# A minibinder against a Thermomonosporaceae InsO family transposase

The target was a transposase InsO family protein from Thermomonosporaceae.

Target sequence: MRAELVQGQGVAVSRKTVAVLMQRAGLAGLPLRRRAKRVPAAATVTDLVKRDFHRDGPNQLWVTDITEHPTREGKLYCCVVLDAYSRRVVGWAIDSRQRADLATSALGMAIDSRGTAGQIPDTIIHADHGTQFTSWTFTERARRAGLLPSLGTVGDPYDNAVAESFWARMQTELLDRQRWRTRVELANAIFEYIEGFYNRRRRHSALDYMSPIQFESTHPLNLIS

Starting binder sequence: RRRRRRGEDEDEEEEFEEFLEEFKEYNKEFFEYLEEIKKKNGGDSLFLVNYQKFLRWRRRRRR

Modelled complex:
């Protein structure tokens, strides 16, 4: 087996250099030792998923995550809320600021589109331990809608495989296909990708080669013979 | 039982074509929405957008 840096074509960036720059940014604005966790398990939200993302109907498990991508004008941040049953993006939000109510906005979209009168009781909302997903604003929005919070197991690199799969697809199918000049350009492309392609046309082997919307629409009939 | 699947490929194609026409207008309007947000922020590209905010903006235009 050959160990090659093929995926790093022209981007074989030093991981140590990136880590140092991130540490300096943290020291300039936030002390890093405040991130050290000594919290006992009694104060944490439990992991209601434990790597089992399979569900037998919509609105049983939602997963959420945030990614970033550069443009020549600076970074854009995108938060999605995915239905684990159908892999459908049921909520999303885009912002040029990392600390905005990005996650809460995406969650609100999902609740408004999938719930009834602002309620969708007993749906699990699963996220990592990121500060945006543990914020009071996000957790209160979830609580008011009747969602059951779930945070991935601390230290588990596979605690949100559904979101990671989505980001890998979006990275390959959209984000890496060109260089992005402006934030408006990228935001519009993300809108087109999610609503114009991914949800309606992007076929998934895990969904019997249906798109997310097809799978939700024809689930009781997806085995017609 | 294929009688309810009368022209299943044709029905899917017709539905898809209708979506494409509707989506072209949405995508054009979404771009206009983004430009308006950018202008209101003084040309800085700071936005917080989602589909529902776009839909509310679209409804206010009353087309």
């Amino acid at each position: 087996m050959r160990a090659e840096l093929v995926q790093g074509q022209g981007v074989a960036v030093s991981r140590k250099t990136v880590a140092v720059l991130m540490q300096r940014a943290g020291l300039a604005g936030l002390p890093l030792r405040r991130r050290a966790k000594r919290v006992p398990a009694a104060a944490t939200v439990t992991d209601l998923v434990k790597r089992d993302f399979h569900r037998d109907g919509p609105n049983q498990l939602w997963v959420t995550d945030i990614t970033e991508h550069p443009t020549r004008e600076g970074k854009l941040y995108c938060c999605v809320v995915l239905d684990a049953y159908s892999r459908r993006v049921v909520g999303w939000a885009i912002d040029s600021r990392q600390r905005a109510d990005l996650a809460t906005s995406a969650l609100g979209m999902a609740i408004d589109s999938r719930g009834t009168a602002g309620q969708i009781p007993d749906t699990i909302i699963h996220a990592d331990h990121g500060t945006q997903f543990t914020s009071w604003t996000f957790t209160e929005r979830a609580r008011r809608a009747g969602l059951l919070p779930s945070l991935g197991t601390v230290g588990d690199p596979y605690d949100n495989a559904v979101a990671e799969s989505f980001w890998a697809r979006m990275q390959t199918e959209l984000l890496d296909r060109q260089r992005w000049r402006t934030r408006v350009e990228l935001a519009n492309a993300i809108f087109e990708y999610i609503e114009g392609f991914y949800n309606r046309r992007r076929r998934h082997s895990a969904l019997d080669y249906m798109s997310p919307i097809q799978f939700e629409s024809t689930h009781p009939l997806n085995l017609i013979s | 039982r294929r009688r309810r699947r009368r022209g299943e490929d044709e029905d899917e194609e017709e539905e898809f074509e209708e979506f494409l026409e509707e989506f072209k207008e949405y995508n054009k309007e979404f771009f206009e929405y983004l430009e308006e947000i950018k202008k209101k922020n003084g040309g800085d590209s700071l936005f917080l957008v989602n589909y529902q905010k776009f839909l509310r903006w679209r409804r206010r235009r009353r087309r």

The structures, and the effect of every sequence change, were inferred from computational predictions rather than measured.

## The first helix and the connecting loop

The first step made the F30G+E35L+F54L variant, which probably bound less strongly than the starting design. Binder F30, in the first helix, had rested against target W92, N188 and F191, while binder E35 met target V184 and binder F54 grazed target F191. The variant could not be placed reliably on the target. Glycine removes the ring and tends to weaken helices, a plausible but unisolated cause. The starting design remained the reference, the best design so far and the basis of the next step.

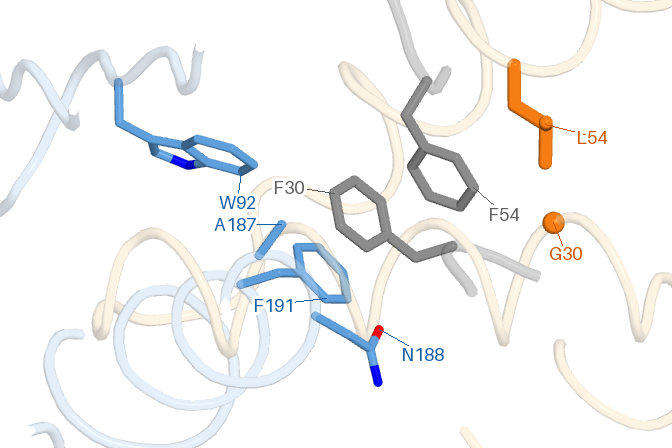
F30G+F54L overlaid on the earlier pose near target W92, N188 and F191, with old side chains gray, new ones orange and target residues blue. In every panel, a dashed line is a polar contact in that particular model; the discussion ignores those that don't recur across predictions.

Following N27Y+N50A, the complex showed impaired predicted binding. Both binder asparagines had formed hydrogen bonds, N27 with target N188, and N50, in the loop between the helices, with the side chain and backbone of target S105. Alanine cannot make such side-chain bonds, which may have mattered, although the new arrangement was too uncertain to inspect.

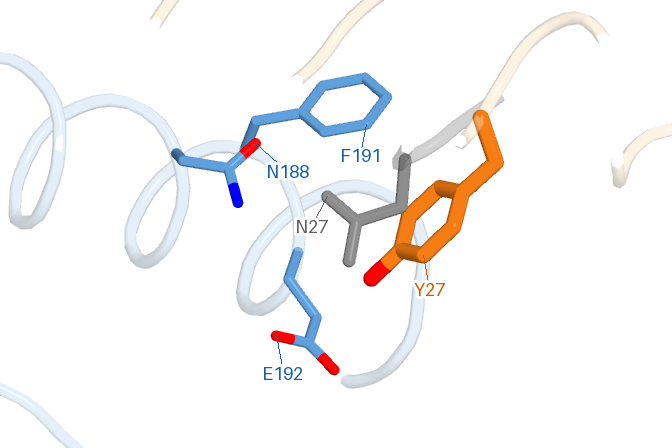
N27Y overlaid on the earlier pose, beside target N188, F191 and E192.

The E35F+F47Y variant was set against the reference, and its computed binding was inferior. Binder F47 had reached from the loop to target L76, R183, V184 and A187, and binder E35 also touched V184. An added hydroxyl and a new ring might have crowded this largely nonpolar patch, but no dependable structure emerged to show it.

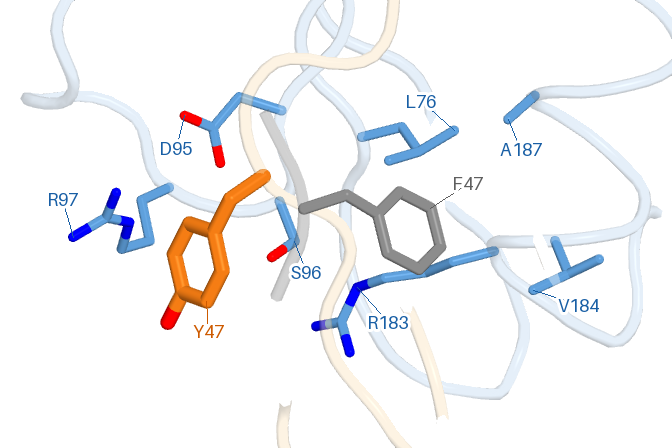
F47Y overlaid on the earlier pose, among target L76, R183, V184 and A187.

Predicted binding, given L20Y+L48N+N50R, dropped. Binder L20 had only brushed target R201, whereas binder L48 lay against target D95, D101 and L102. The loop exchanged that leucine for a polar amide, and the compact partner of target S105 for a long, charged arginine. Either change could have unsettled it, and the binder's position became uncertain.

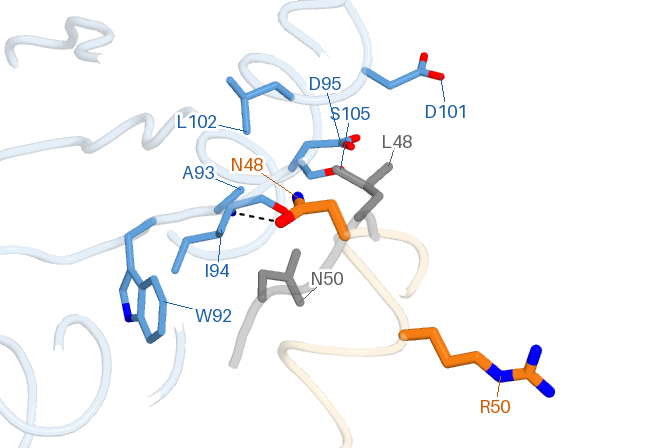
L48N+N50R with target A93, D95, D101, L102 and S105.

With N27D+V49R in place, modelled binding was weaker than for the reference. Binder V49 had lain against target I94, the two backbones joined by a hydrogen bond. Valine suits such strand-like pairing, and arginine may have supported it less well. Aspartate at binder position 27 would also have brought negative charge near target E192. Without a trustworthy complex, both ideas remained inferences.

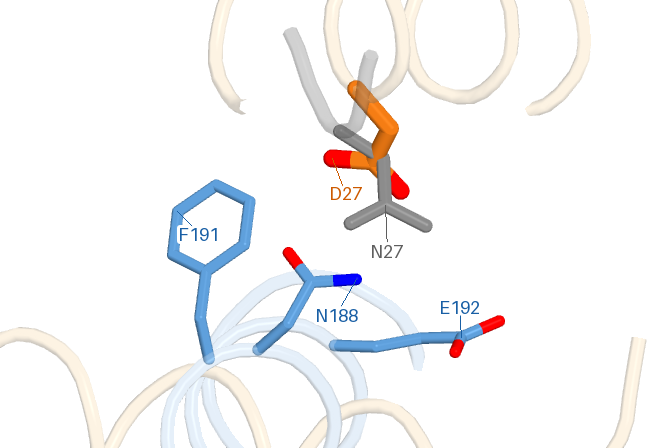
N27D overlaid on the earlier pose, near target N188, F191 and E192.

## The helical face opposite target V184, N188 and F191

For predicted binding, F30H+F31L+F54Q was detrimental. Binder F30 and F31 had together covered target W92, V184, N188 and F191, with binder F54 at the fringe. Histidine and glutamine are more polar than phenylalanine, and leucine is smaller, so nonpolar coverage probably shrank. The variant's own contacts could not be assigned.

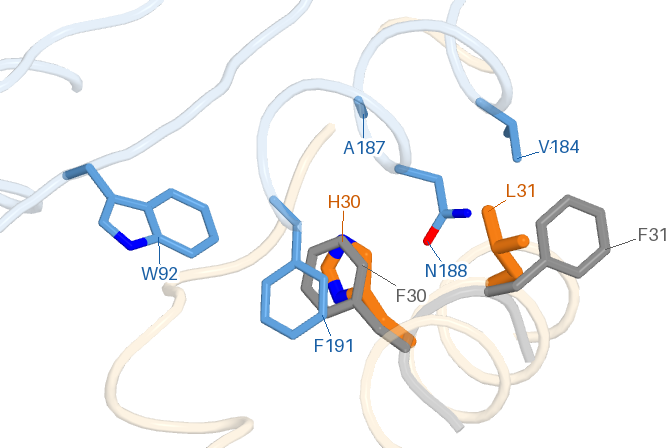
F30H+F31L overlaid on the earlier pose, against target W92, V184, N188 and F191.

The Y26Q+F30Y variant probably bound less strongly. Binder Y26 had made only glancing contact with target F191, whereas binder F30 sat against both F191 and target W92. The variant had no well-defined placement. A hydroxyl may have been hard to accommodate at position 30, consistent with the earlier losses involving glycine and histidine there.

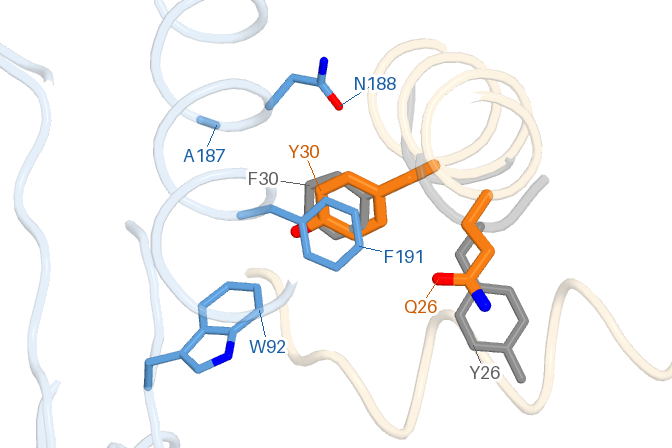
Y26Q+F30Y with target W92, A187, N188 and F191.

Following N27K+L48A, the complex showed impaired binding in the prediction. Lysine replaced the amide bonded to target N188, and alanine removed most of the side chain that had met target D95, D101 and L102. The new geometry was unresolved, but this second loss involving binder L48 suggested that its nonpolar bulk was useful.

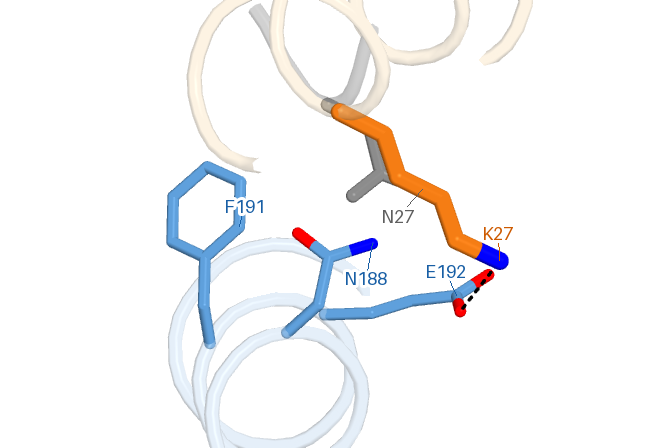
N27K beside target N188, F191 and E192.

Set against the reference, the E12Q+L34F variant had inferior predicted binding. Binder E12 had scarcely reached target Q214, while binder L34 fitted against target V184, A187 and N188. A rigid ring may have been too large between the two helices, although no reliable model of the complex confirmed a clash.

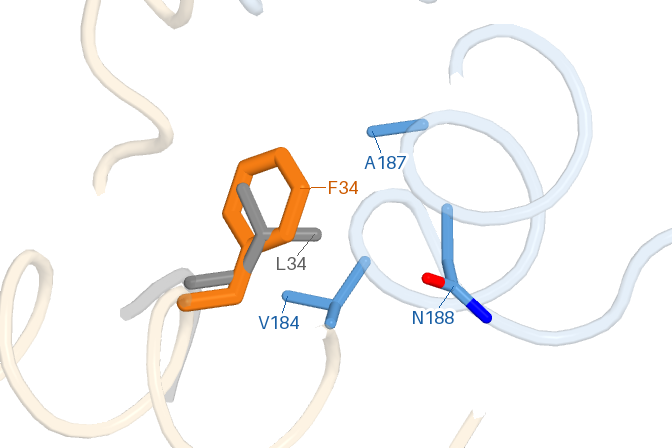
L34F against target V184, A187 and N188.

Given E35I+K53M, computed binding fell. Binder E35 had touched target V184, and binder K53 had skimmed target S105. Isoleucine would seem a reasonable neighbor for valine, so the old contacts did not explain the loss, and the new ones were indeterminate. No substitution had yet been carried forward.

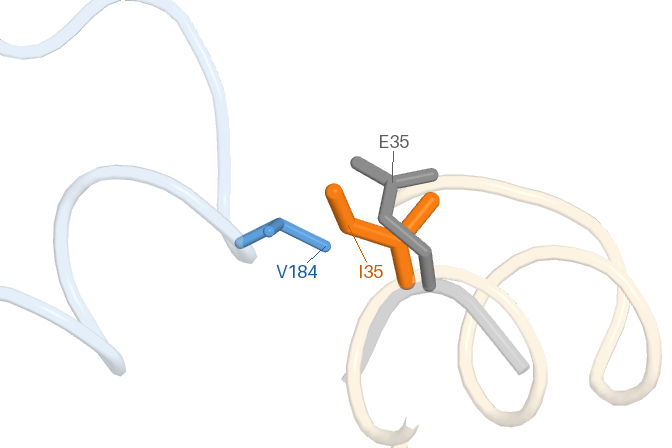
E35I overlaid on the earlier pose, next to target V184.

## The flanks at target R99 and R201, and the helix between

With F19W+F47K in place, predicted binding was stronger than for the reference. Binder W19 offered a larger ring to the same partners, target G196 and R200. Binder K47 left the patch that phenylalanine had occupied and lay against target R99, despite their like charges. Binder L46 now met target R183 and V184 and paired its backbone with that of target S96, while binder S45 lost its backbone hydrogen bond to S96 and binder L48 lost contact with target D95.

The gain could have come from the tryptophan, from a rearranged loop in which leucine partly took over the role of F47, or from both. This variant became the reference.

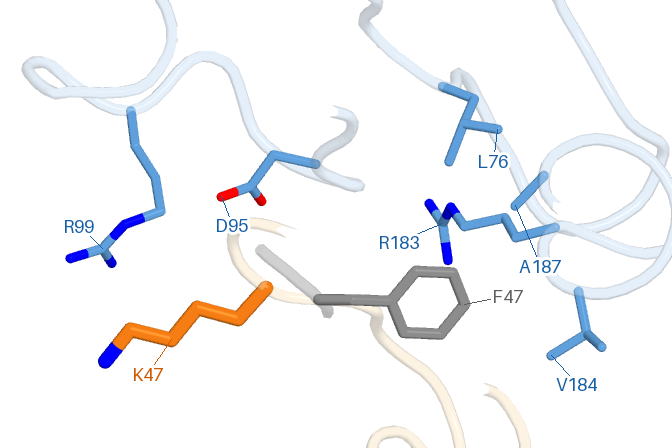
F47K with target L76, D95, R99, R183, V184 and A187.

For modelled binding, F23K+F30H was detrimental. Binder F23 had spread across target F191, E192, E195 and G196. Lysine might have paired with those glutamates, but it lacks the ring's broad surface, and position 30 again lost its phenylalanine. The binder could no longer be positioned with confidence, and neither substitution was kept.

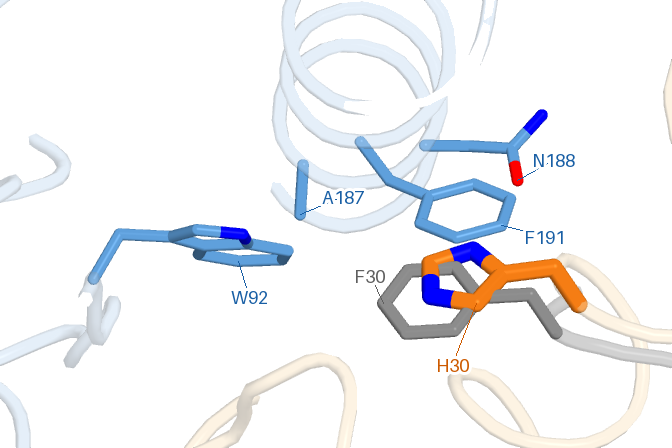
F30H near target W92, A187, N188 and F191.

The F16Y+S45G variant was predicted to bind far more strongly. Binder F16 had touched target F197 and R201, and tyrosine retained R201, adding a hydroxyl suited to a polar neighbor. Binder G45, like the serine before it, hardly met the target. Nearby, binder L48 gained contact with target R99, and binder D44 lost a backbone hydrogen bond to target R183.

These modest changes did not readily explain so large a gain. Glycine may have allowed a more relaxed loop conformation, but its share could not be separated from that of tyrosine. Both entered the reference.

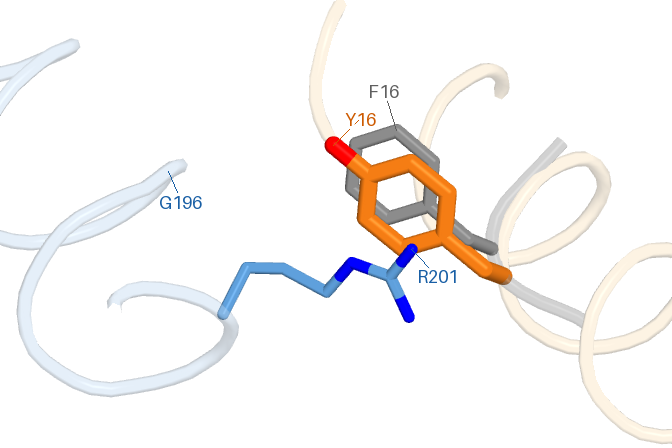
F16Y beside target G196 and R201, with the old binder overlaid on the new pose.

Following R6P+Y26Q+N27L, the complex showed improved predicted binding. Binder position 6 had no lasting target contact before or after, and position 26 stayed at the margin of target F191. Binder L27 gave up the asparagine's hydrogen bond to target N188 and lay against target F191 and E192. Leucine's nonpolar surface and preference for helices may have outweighed that bond, a combination less well supplied by the tyrosine, aspartate or lysine tried earlier. All three substitutions were carried forward, including Y26Q, previously part of a losing pair.

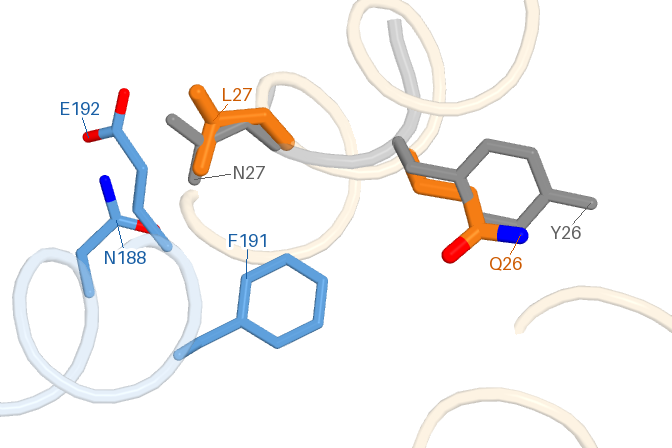
Y26Q+N27L with target N188, F191 and E192.

## Polar groups along the loop and helices

When the D44E+K47R variant was set against the reference, its computed binding was indistinguishable. Binder E44 preserved the salt bridge that aspartate had made with target R97. Binder R47 exchanged lysine's contact with target R99 for salt bridges to target D95 and D101. Such pairs can cost as much in lost hydration and flexibility as they return, which may explain the tie. The reference was unchanged.

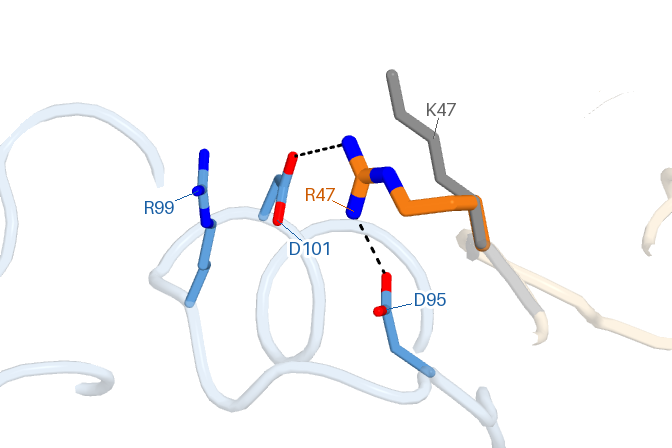
K47R among target D95, R99 and D101.

Predicted binding, given Q26Y+L27Q+G45T, dropped. Binder Q27 still met target F191 and E192 and added a hydrogen bond to E192, while binder Y26 and T45 remained peripheral. The binder shifted on the target, and its D44 regained the backbone hydrogen bond to target R183. Losing leucine's nonpolar surface or glycine's freedom may have cost more than the new bonds supplied. The variant was set aside.

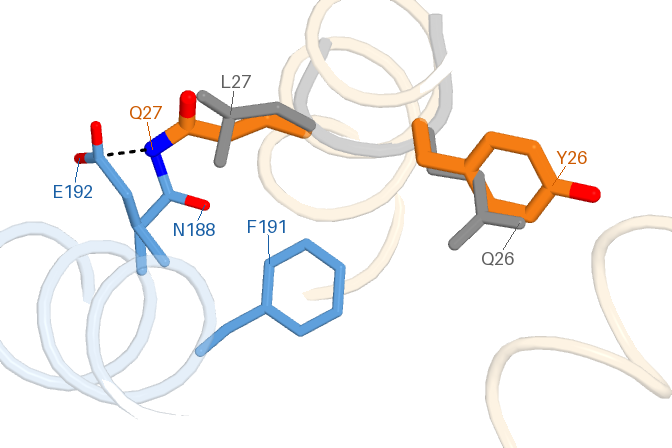
Q26Y+L27Q beside target N188, F191 and E192.

With W19F+E35L+Y51F in place, binding was expected to be weaker than for the reference. Each binder position kept its target partners: G196 and R200 for position 19, V184 for 35, and W92, M109, F191 and E195 for 51, in the second helix. The contacts therefore left the loss unexplained. The smaller ring, the lost charge and the missing hydroxyl were all candidates, and none of these changes was retained.

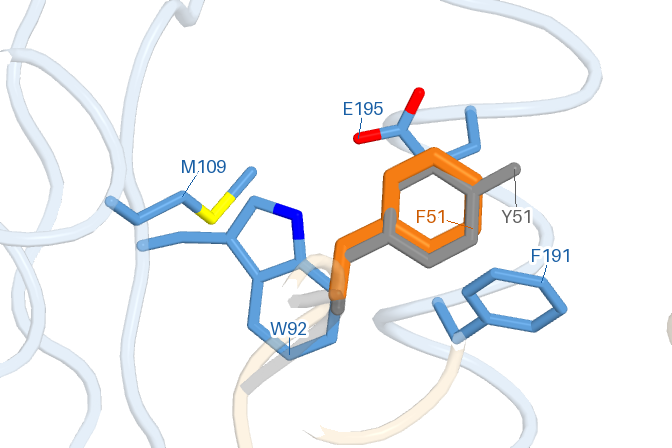
Y51F among target W92, M109, F191 and E195.

For predicted binding, G45A+K47M was detrimental. Binder M47 lay against target R99 as lysine had, without the charge repulsion, and binder A45 still only grazed target S96 and R183. The backbone hydrogen bond between binder D44 and target R183 reappeared. Its presence with serine, threonine and alanine at position 45 suggested that it marked a less favorable loop shape, which glycine avoided. The reference stood.

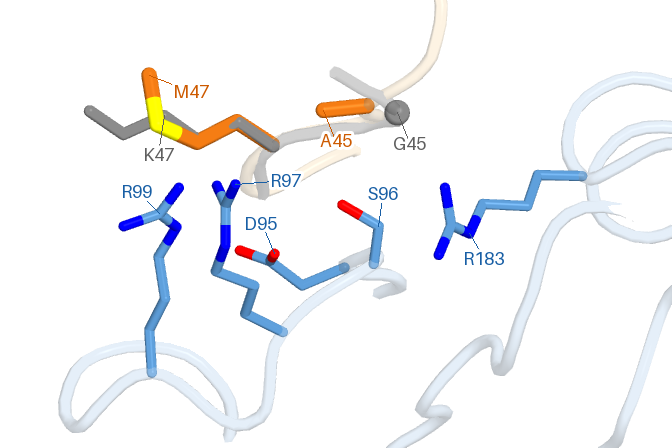
G45A+K47M with target S96, R97, R99 and R183.

## The interface as a whole

The best design overall carried R6P+F16Y+F19W+Y26Q+N27L+S45G+F47K. Its predicted binding was far better than that of the starting design, and its interface was modelled with confidence.

Final binder sequence: RRRRRPGEDEDEEEEYEEWLEEFKEQLKEFFEYLEEIKKKNGGDGLKLVNYQKFLRWRRRRRR

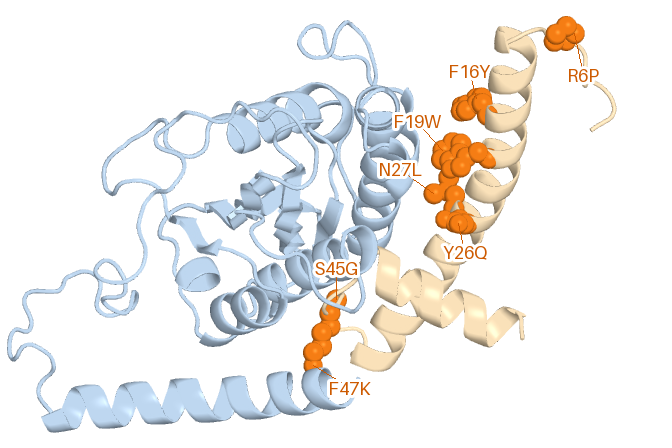
The final complex, with the target pale blue, the binder pale orange and side chains that differ from the start as orange spheres.

The predictions favored an aromatic and aliphatic face on the binder's first helix. F23, L27, F30, F31 and L34 covered the target helix from V184 to G196, with F30 also reaching target W92. Further along, large rings bearing polar groups met the target's arginines: binder W19 lay against G196 and R200, and binder Y16 against R200 and R201, with a hydrogen bond to R201 in the final model. At the other end, binder K38 formed a salt bridge with target E73. From the second helix, binder Y51 covered target W92, M109, F191 and E195, and binder Q52 met target M109 and D112.

In the binder's loop, the favored arrangement had glycine at 45, leucines at 46 and 48, and backbone hydrogen bonds from L46, L48 and V49 to the target segment from I94 to S96. A small amide at binder position 50 bonded to target S105, and an acidic residue at 44 paired with target R97. Position 47 did not need a ring, and designs with lysine or arginine there fared alike.

The predictions disfavored variants that replaced binder F23, F30, L48 or N50, enlarged L34, made E35 nonpolar or put a side chain back at position 45. Because every step combined substitutions, these preferences were inferred from combinations and were not isolated effects. Extra hydrogen bonds and salt bridges did not reliably improve predicted binding, which appeared to depend more on nonpolar coverage of the target helix and a loop able to follow the target's backbone.